Antibody replacements against a phage tail assembly protein

The surface that the starting antibody Fv covered on this bacterial phage tail assembly protein was mostly helical, mixing hydrophobic side chains with serines and glutamates. None of the binders was made or assayed, so every structure and outcome here is a computed prediction.

Target: MEPIVITLKHPIEIGDEKVEKLTIKRRATAKDLRCMDQEKGEIAKSAALLARLAEVPVSWVDQMDAADFTVAAEVVGSFLS

Starting binder: VH: EVKLLESGPGLVQPSQTLSLTCTVSGFLLFLSSVSWVRQPPGKGLEWIAAINALGIPDYNSALKSRLSINRDTSKSQVFLKMNSLQTEDTAIYFCTRYNYLELVLYWGPGTMVTVSS VL: DIQMTQSPPSLSASLGDKVTITCQASQDISNELAWYQQKPGKAPRQLIRYASTLVLGTPSRFSGSGSGRDFSFSISNVASEDIASYYCLQLYDLLTFGAGTKLEIK

In silico complex, binder last:
């Protein structure tokens, strides 16, 4: 599968580095989807799944601007369908 | 399979409120953006409203004062209300969903709304 | 809101002709523009994404070009099944359709 790059309009800062993009390289499996079962609320479910598919800590997702998070969530949703 | 299906009243009178429902399947609303697009008979396509993955609405600025979009993610439904209907609001109303992998919109078949006394 | 100016509003072509439709955006939208075909009584069908990339299943006689504010769409070797209305759509900020172009075969 071709990777999907999500360019952040508002980069996040991790230590001394800026993270300007998230990359999703694979389709979700049923195991990936189960990460959402441990979360209450749709935003938390979306953040968990995004972090898992982008292979970043959820704490990186927690720092995202809301607009960037919304686009990323919609990209993730496209992988499920 | 992604599907969208619009339902509405068919015939309504001027000054009344239009209520439309888009019932979806094959994707999760809390991970999707859904839009309403309308088309008057013999005329072009007009985007009118959207609701994003977080449930935040956006509206066509020319129509914003008359529009309200909401959803119920547990029922896989998106709702559009339009107040103060006029005959010019007669159109086929479509709901759509954007797919970021294919970079295309998925469309429902549309529902005809006629505003007439 | 971003405005899209599409021209011409209608075209009449002979079979085998090449036709070209243009759209101009009111601001820079990079390449975030799609082209749609709509046959009477049907939902629109997307033909082109990202200004120039054919959607899977789009015949190769369709093409698109442009970036920034100025975009064009062409049909080479026009066939009878190409009788339809064509719309550009910007996806850069919300959605805006062009006014459309009706294609007829004379």

HC and LC mark the binder's heavy and light chains, each numbered sequentially rather than by an antibody scheme. Residues without either mark belong to the target. Each trial altered the baseline, the best design up to that point.

Trial 1. Arginine in place of HC Ser32, lysine in place of HC Tyr100 and arginine in place of HC Leu101 were expected to lower affinity sharply. HC Tyr100 had packed against Glu74 and Val75 and hydrogen-bonded to Glu74 and Ser78, whereas the lysine only grazed Glu74. HC Arg101 left the leucine's hydrophobic partners, Ile4 and Phe79, for Val75. HC Arg32 gained a hydrogen bond to Ser81, but the binder shifted and lost others to Glu74 and Gly77.

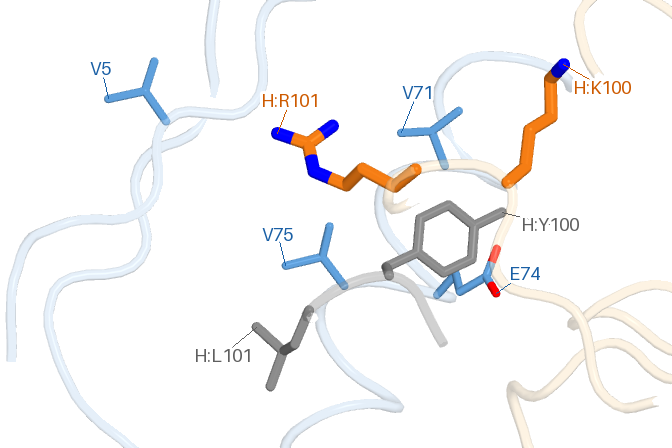
Lysine in place of HC Tyr100 and arginine in place of HC Leu101 near Val71, Glu74 and Val75, with the old binder overlaid on the new pose (old side chains gray, new orange, target blue). Throughout, dashed lines are the polar contacts of just the one model drawn; the text goes by what most predictions agree on, which may be fewer bonds.

Trial 2. Per the model, lysine in place of HC Gly26, leucine in place of HC Phe30 and lysine in place of HC Leu31 probably cut affinity steeply. In the baseline's first heavy-chain loop, HC Phe30 lay against Met36, Glu42 and Lys45, and HC Leu31 against Ser46, Ala73 and Gly77. The variant could not be placed reliably, perhaps because this packing suffered from losing a ring and gaining a charge.

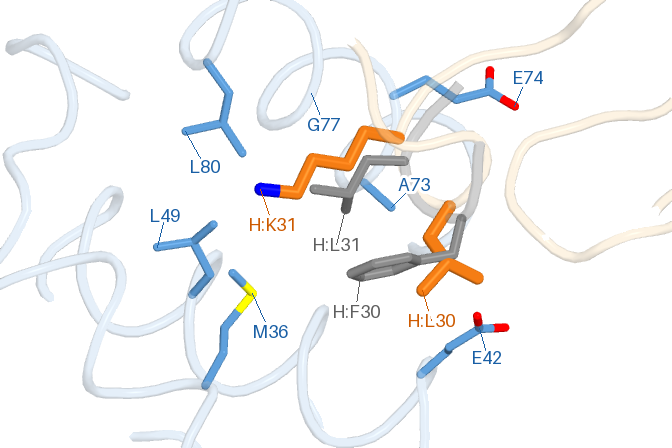
Leucine in place of HC Phe30 and lysine in place of HC Leu31, overlaid on the baseline pose near Met36, Glu42 and Ala73.

Trial 3. Per the model, aspartate in place of HC Gly26, glutamate in place of HC Phe30 and arginine in place of HC Ser33 probably impaired recognition severely. The two small residues had only brushed Ser81 and Glu74, respectively. No dependable complex emerged, but trading the phenyl ring for an acid beside Met36 and Glu42 was a plausible cost.

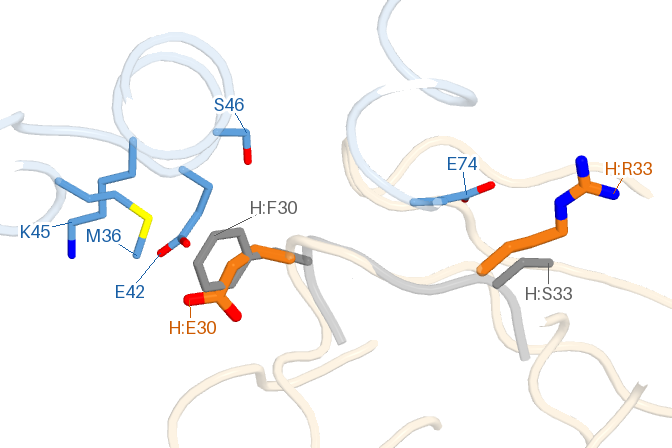
Glutamate in place of HC Phe30 and arginine in place of HC Ser33 near Met36, Glu42 and Glu74.

Trial 4. Relative to the baseline, arginine in place of HC Ser32 and phenylalanine in place of both HC Leu54 and HC Tyr100 made the predicted interaction much weaker. HC Leu54 had rested on Phe69 and Thr70, where a rigid ring might fit less well. Phenylalanine also lacks the hydroxyl that HC Tyr100 could offer Glu74. The pose was too uncertain to check either idea.

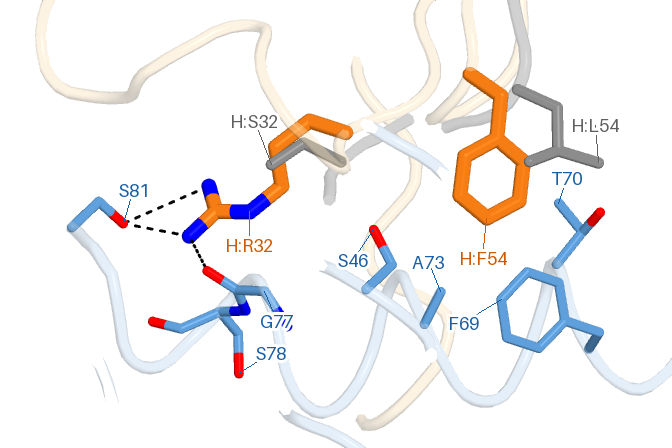
Phenylalanine in place of HC Leu54 and arginine in place of HC Ser32 near Phe69, Thr70 and Ser78.

Trial 5. The binder bearing isoleucine in place of HC Phe30, tyrosine in place of HC Leu54 and isoleucine in place of HC Tyr100 was predicted to engage far less tightly than the baseline. All three original residues had packed against the target, yet none of the newcomers held a lasting contact. The binder moved, and HC Leu31 lost Ser46. Hydrophobic character alone apparently could not preserve the fit.

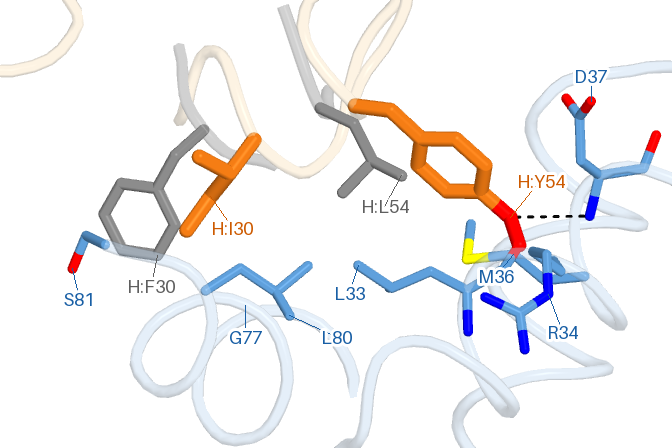
Tyrosine in place of HC Leu54 and isoleucine in place of HC Phe30 near Met36, Gly77 and Leu80, with the old binder overlaid on the new pose.

Trial 6. Introducing isoleucine in place of HC Ala53, glutamate in place of HC Leu54 and threonine in place of HC Asn99 gave a large decline in predicted binding. HC Ala53 had sat close enough to Glu74 to hydrogen-bond through its backbone, and HC Asn99 had leaned on Ser78. Crowding at Glu74 or a charge against Phe69 could have been responsible, though the variant's placement was unresolved.

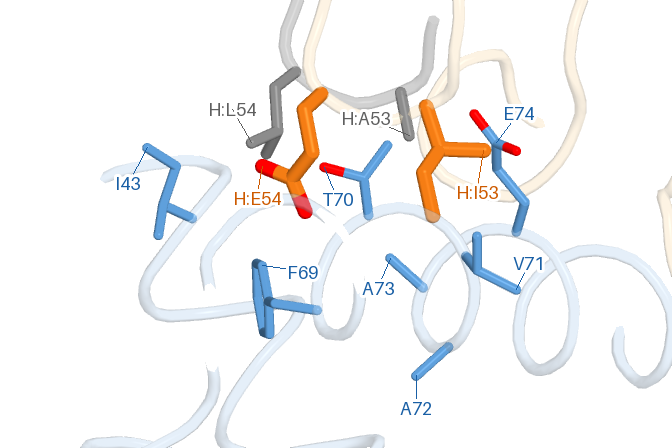
Isoleucine in place of HC Ala53 and glutamate in place of HC Leu54, overlaid on the baseline pose near Phe69, Thr70 and Glu74.

Trial 7. Leucine in place of HC Ser33, aspartate in place of HC Asn52 and phenylalanine in place of HC Tyr98 were expected to raise affinity. Like their predecessors, HC Leu33 and HC Phe98 only skimmed Glu74 and Ser78, respectively. HC Asp52 kept the packing on Thr70 but brought a negative charge near Glu74, ordinarily a liability. The contacts did not explain the gain. All three replacements entered the baseline.

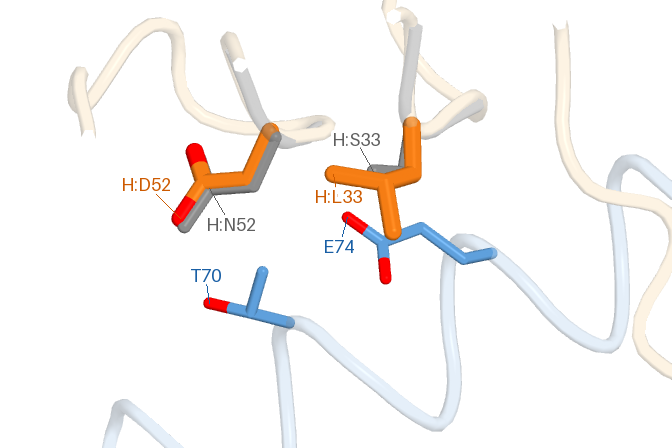
Aspartate in place of HC Asn52 and leucine in place of HC Ser33 near Thr70 and Glu74.

Trial 8. Per the model, proline in place of HC Gly26, tyrosine in place of HC Ser32 and glutamate in place of HC Asp52 probably lowered affinity greatly. The glycine and serine had made little contact, and the variant found no trustworthy pose. Proline may have distorted the loop, or the longer acid may have pressed closer to Glu74.

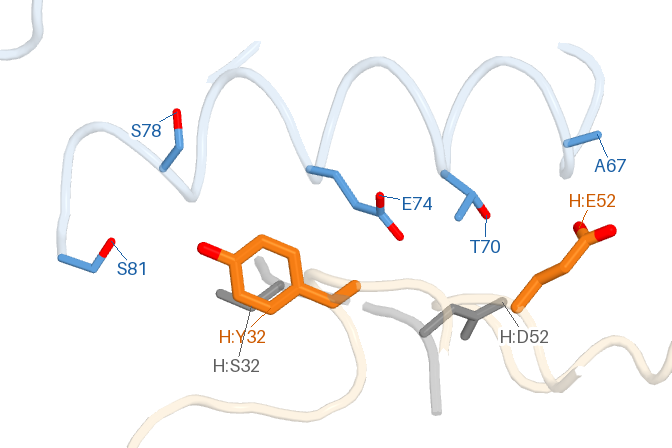
Tyrosine in place of HC Ser32 and glutamate in place of HC Asp52 near Thr70, Glu74 and Ser78.

Trial 9. Per the model, tyrosine in place of HC Phe30, aspartate in place of HC Ala53 and isoleucine in place of HC Leu101 probably damaged recognition badly. In this baseline, HC Leu101 touched Ile4, Ser78 and Phe79. An acid where HC Ala53 had packed on Glu74 might be repelled, but without a credible complex no single replacement could be blamed.

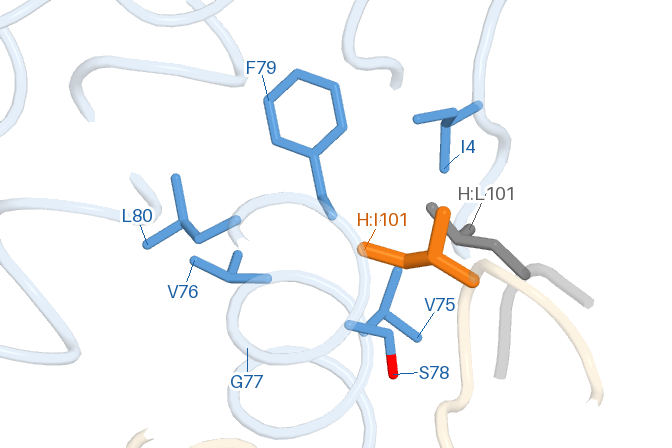
Isoleucine in place of HC Leu101, overlaid on the baseline pose near Ile4, Val75 and Phe79.

Trial 10. Relative to the baseline, glutamate in place of HC Leu33, glutamine in place of HC Tyr100 and phenylalanine in place of HC Leu101 made the modelled interaction far weaker. The glutamine hydrogen-bonded to Glu74 and Ser78 but lost the tyrosine's packing on Val71 and Val75. HC Phe101 kept Ile4 and Phe79 while letting go of Ser78. HC Glu33 added another negative charge near Glu74, so repulsion and thinner packing may both have contributed.

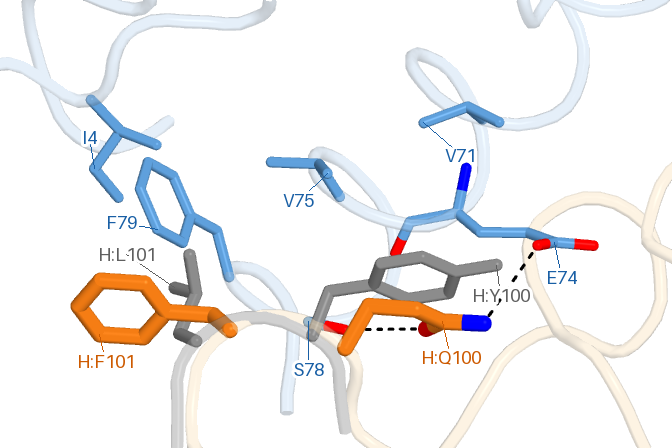
Glutamine in place of HC Tyr100 and phenylalanine in place of HC Leu101 near Ile4, Glu74, Val75 and Phe79.

Trial 11. The binder bearing asparagine in place of HC Ser32, phenylalanine in place of HC Tyr100 and tyrosine in place of HC Leu101 was computed to engage much less tightly than the baseline. Its position was uncertain. The changes removed a hydrogen-bond donor beside Glu74 and put a bulkier, more polar group by Ile4 and Phe79, either of which could have mattered.

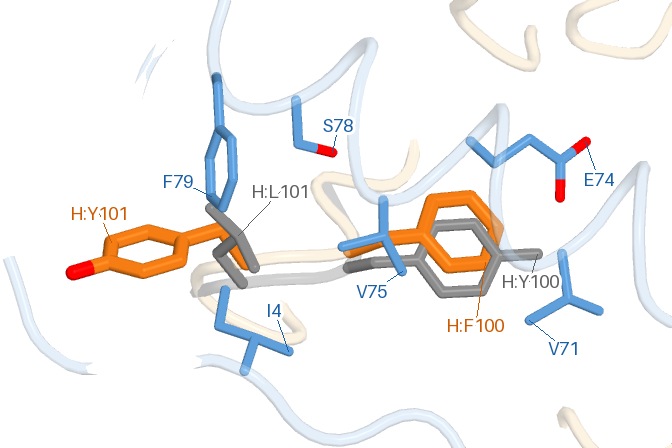
Phenylalanine in place of HC Tyr100 and tyrosine in place of HC Leu101 near Ile4, Glu74 and Phe79.

Trial 12. Introducing tyrosine in place of HC Phe30 on its own brought a steep fall in predicted binding. One added hydroxyl was enough to leave the binder without a reliable pose. This suggested that the site formed by Met36, Glu42 and Lys45 suited an unadorned phenyl ring. The same replacement could have accounted for trial 9.

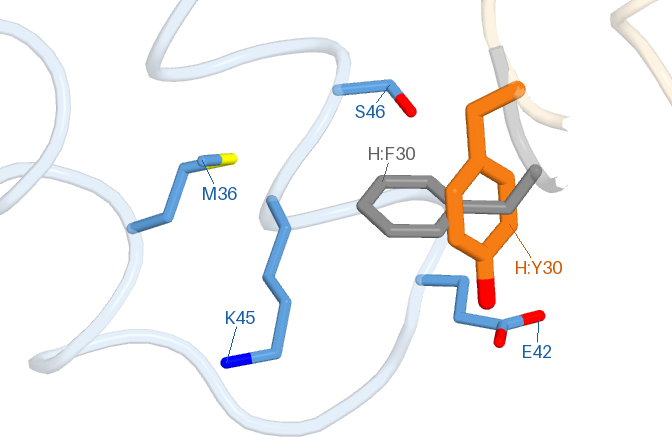
Tyrosine in place of HC Phe30, overlaid on the baseline pose near Met36, Glu42 and Lys45.

Trial 13. Arginine in place of HC Tyr100 was expected to raise affinity. It retained the packing on Val71, Glu74 and Val75 and the backbone hydrogen bond to Ser78, while a salt bridge succeeded the hydrogen bond to Glu74. Arginine's long stem and charged tip seemed to serve both the valines and the acid. Lysine had not managed this in trial 1, although two other replacements accompanied it. HC Arg100 joined the baseline.

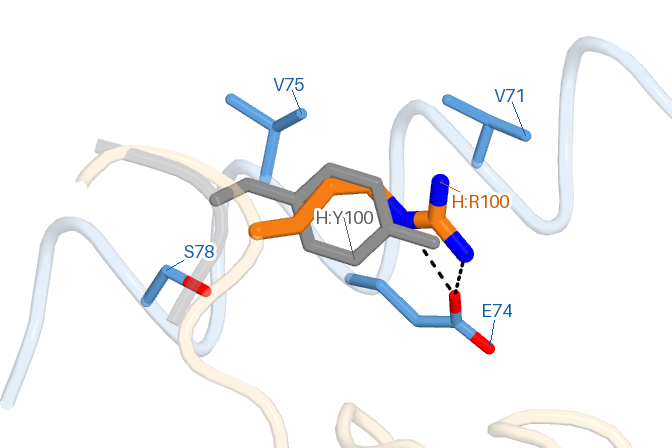
Arginine in place of HC Tyr100 near Val71, Glu74, Val75 and Ser78.

Trial 14. Per the model, phenylalanine in place of HC Leu31, isoleucine in place of HC Leu33 and alanine in place of LC Val55 probably reduced affinity drastically. Only HC Leu31 had made substantial contact, nestling against Ser46, Ala73 and Gly77. A ring may have been too large there, though the model offered no firm pose to show it.

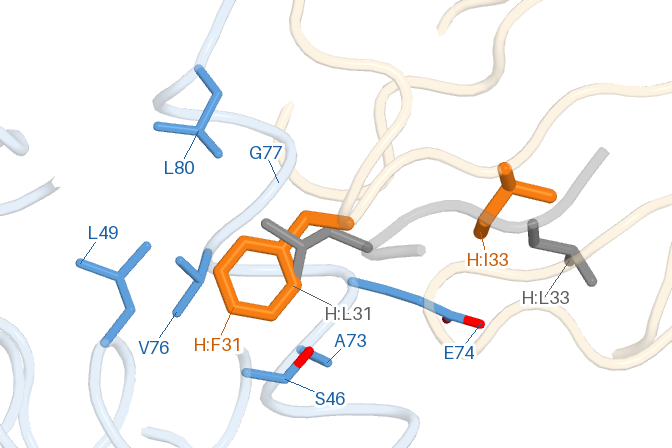
Phenylalanine in place of HC Leu31 and isoleucine in place of HC Leu33 near Ser46, Ala73, Glu74 and Gly77.

Trial 15. Per the model, isoleucine in place of HC Leu101, histidine in place of HC Tyr106 and arginine in place of LC Glu32 probably enhanced recognition. The isoleucine kept Ile4, Ser78 and Phe79 and also reached Val75, perhaps filling that largely nonpolar patch better. The other two positions had no persistent target contact before or after, but indirect effects could not be excluded. All three replacements were carried forward.

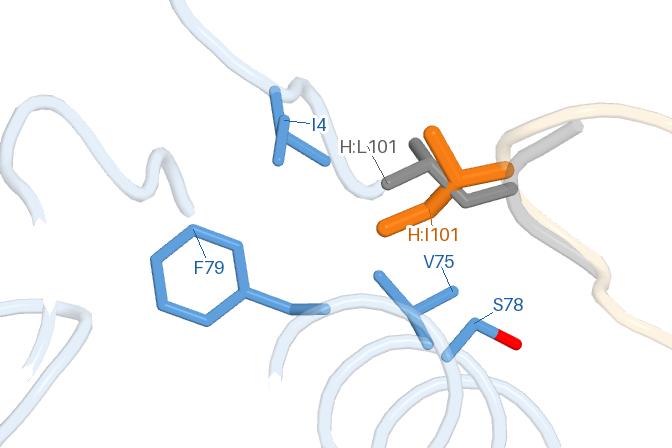
Isoleucine in place of HC Leu101 near Ile4, Val75, Ser78 and Phe79.

Trial 16. Relative to the baseline, histidine in place of HC Leu33, tyrosine in place of HC Arg97 and glutamine in place of HC Arg100 made the predicted interaction weaker. HC Tyr97 kept the hydrogen bond to Ser81 but lost the one to the Gly77 backbone. HC Gln100 gave up Val71 and reduced the Glu74 salt bridge to a hydrogen bond. New packing by HC His33 on Glu74 and a salt bridge from HC Arg71 to Glu42 apparently did not compensate.

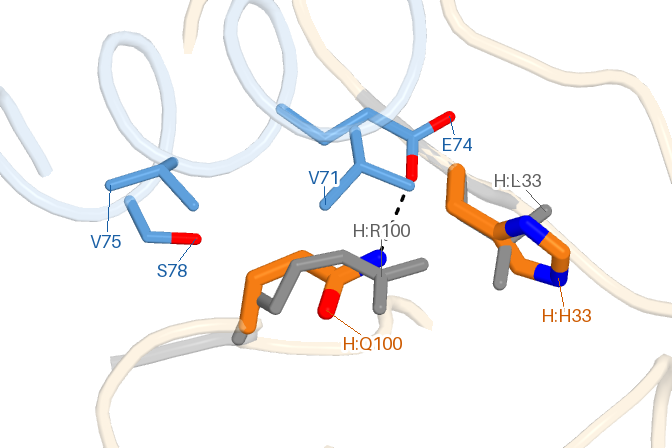
Glutamine in place of HC Arg100 and histidine in place of HC Leu33 near Val71, Glu74 and Val75.

The best design came from trial 15. It carried HC Leu33, HC Asp52, HC Phe98, HC Arg100, HC Ile101, HC His106 and LC Arg32, and was predicted to bind far better than the starting binder, with a confidently modelled interface.

Final binder: VH: EVKLLESGPGLVQPSQTLSLTCTVSGFLLFLSLVSWVRQPPGKGLEWIAAIDALGIPDYNSALKSRLSINRDTSKSQVFLKMNSLQTEDTAIYFCTRFNRIELVLHWGPGTMVTVSS VL: DIQMTQSPPSLSASLGDKVTITCQASQDISNRLAWYQQKPGKAPRQLIRYASTLVLGTPSRFSGSGSGRDFSFSISNVASEDIASYYCLQLYDLLTFGAGTKLEIK

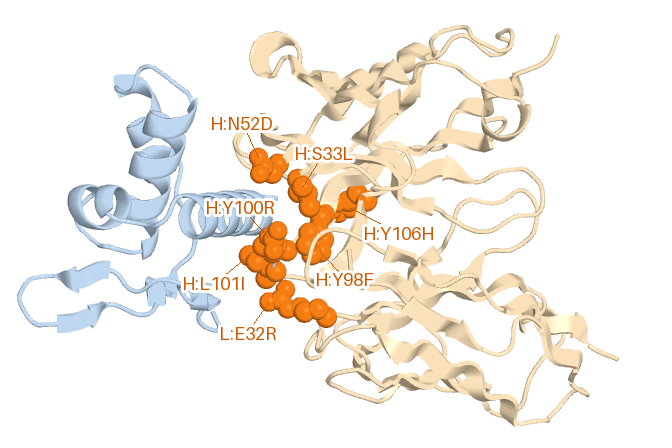
The whole final complex, with the target pale blue, the binder pale orange and side chains that differ from the start as orange spheres.

The predictions favored an interface carried by the heavy chain, with well-fitted hydrophobic side chains. These were phenylalanine at HC 30 against Met36, leucine at HC 31 against Ala73 and Gly77, leucine at HC 54 against Phe69, and isoleucine at HC 101 against Ile4, Val75 and Phe79. Around Glu74 they favored a small alanine at HC 53 and arginine at HC 100, which paired with the acid while covering Val71 and Val75. Arginine at HC 97 bridged Gly77 and Ser81.

The clearest thing to avoid was tyrosine at HC 30. Combined replacements also cautioned, less conclusively, against charges at the hydrophobic positions, larger rings in place of the leucines, and further acids near Glu74, although HC Asp52 was tolerated there.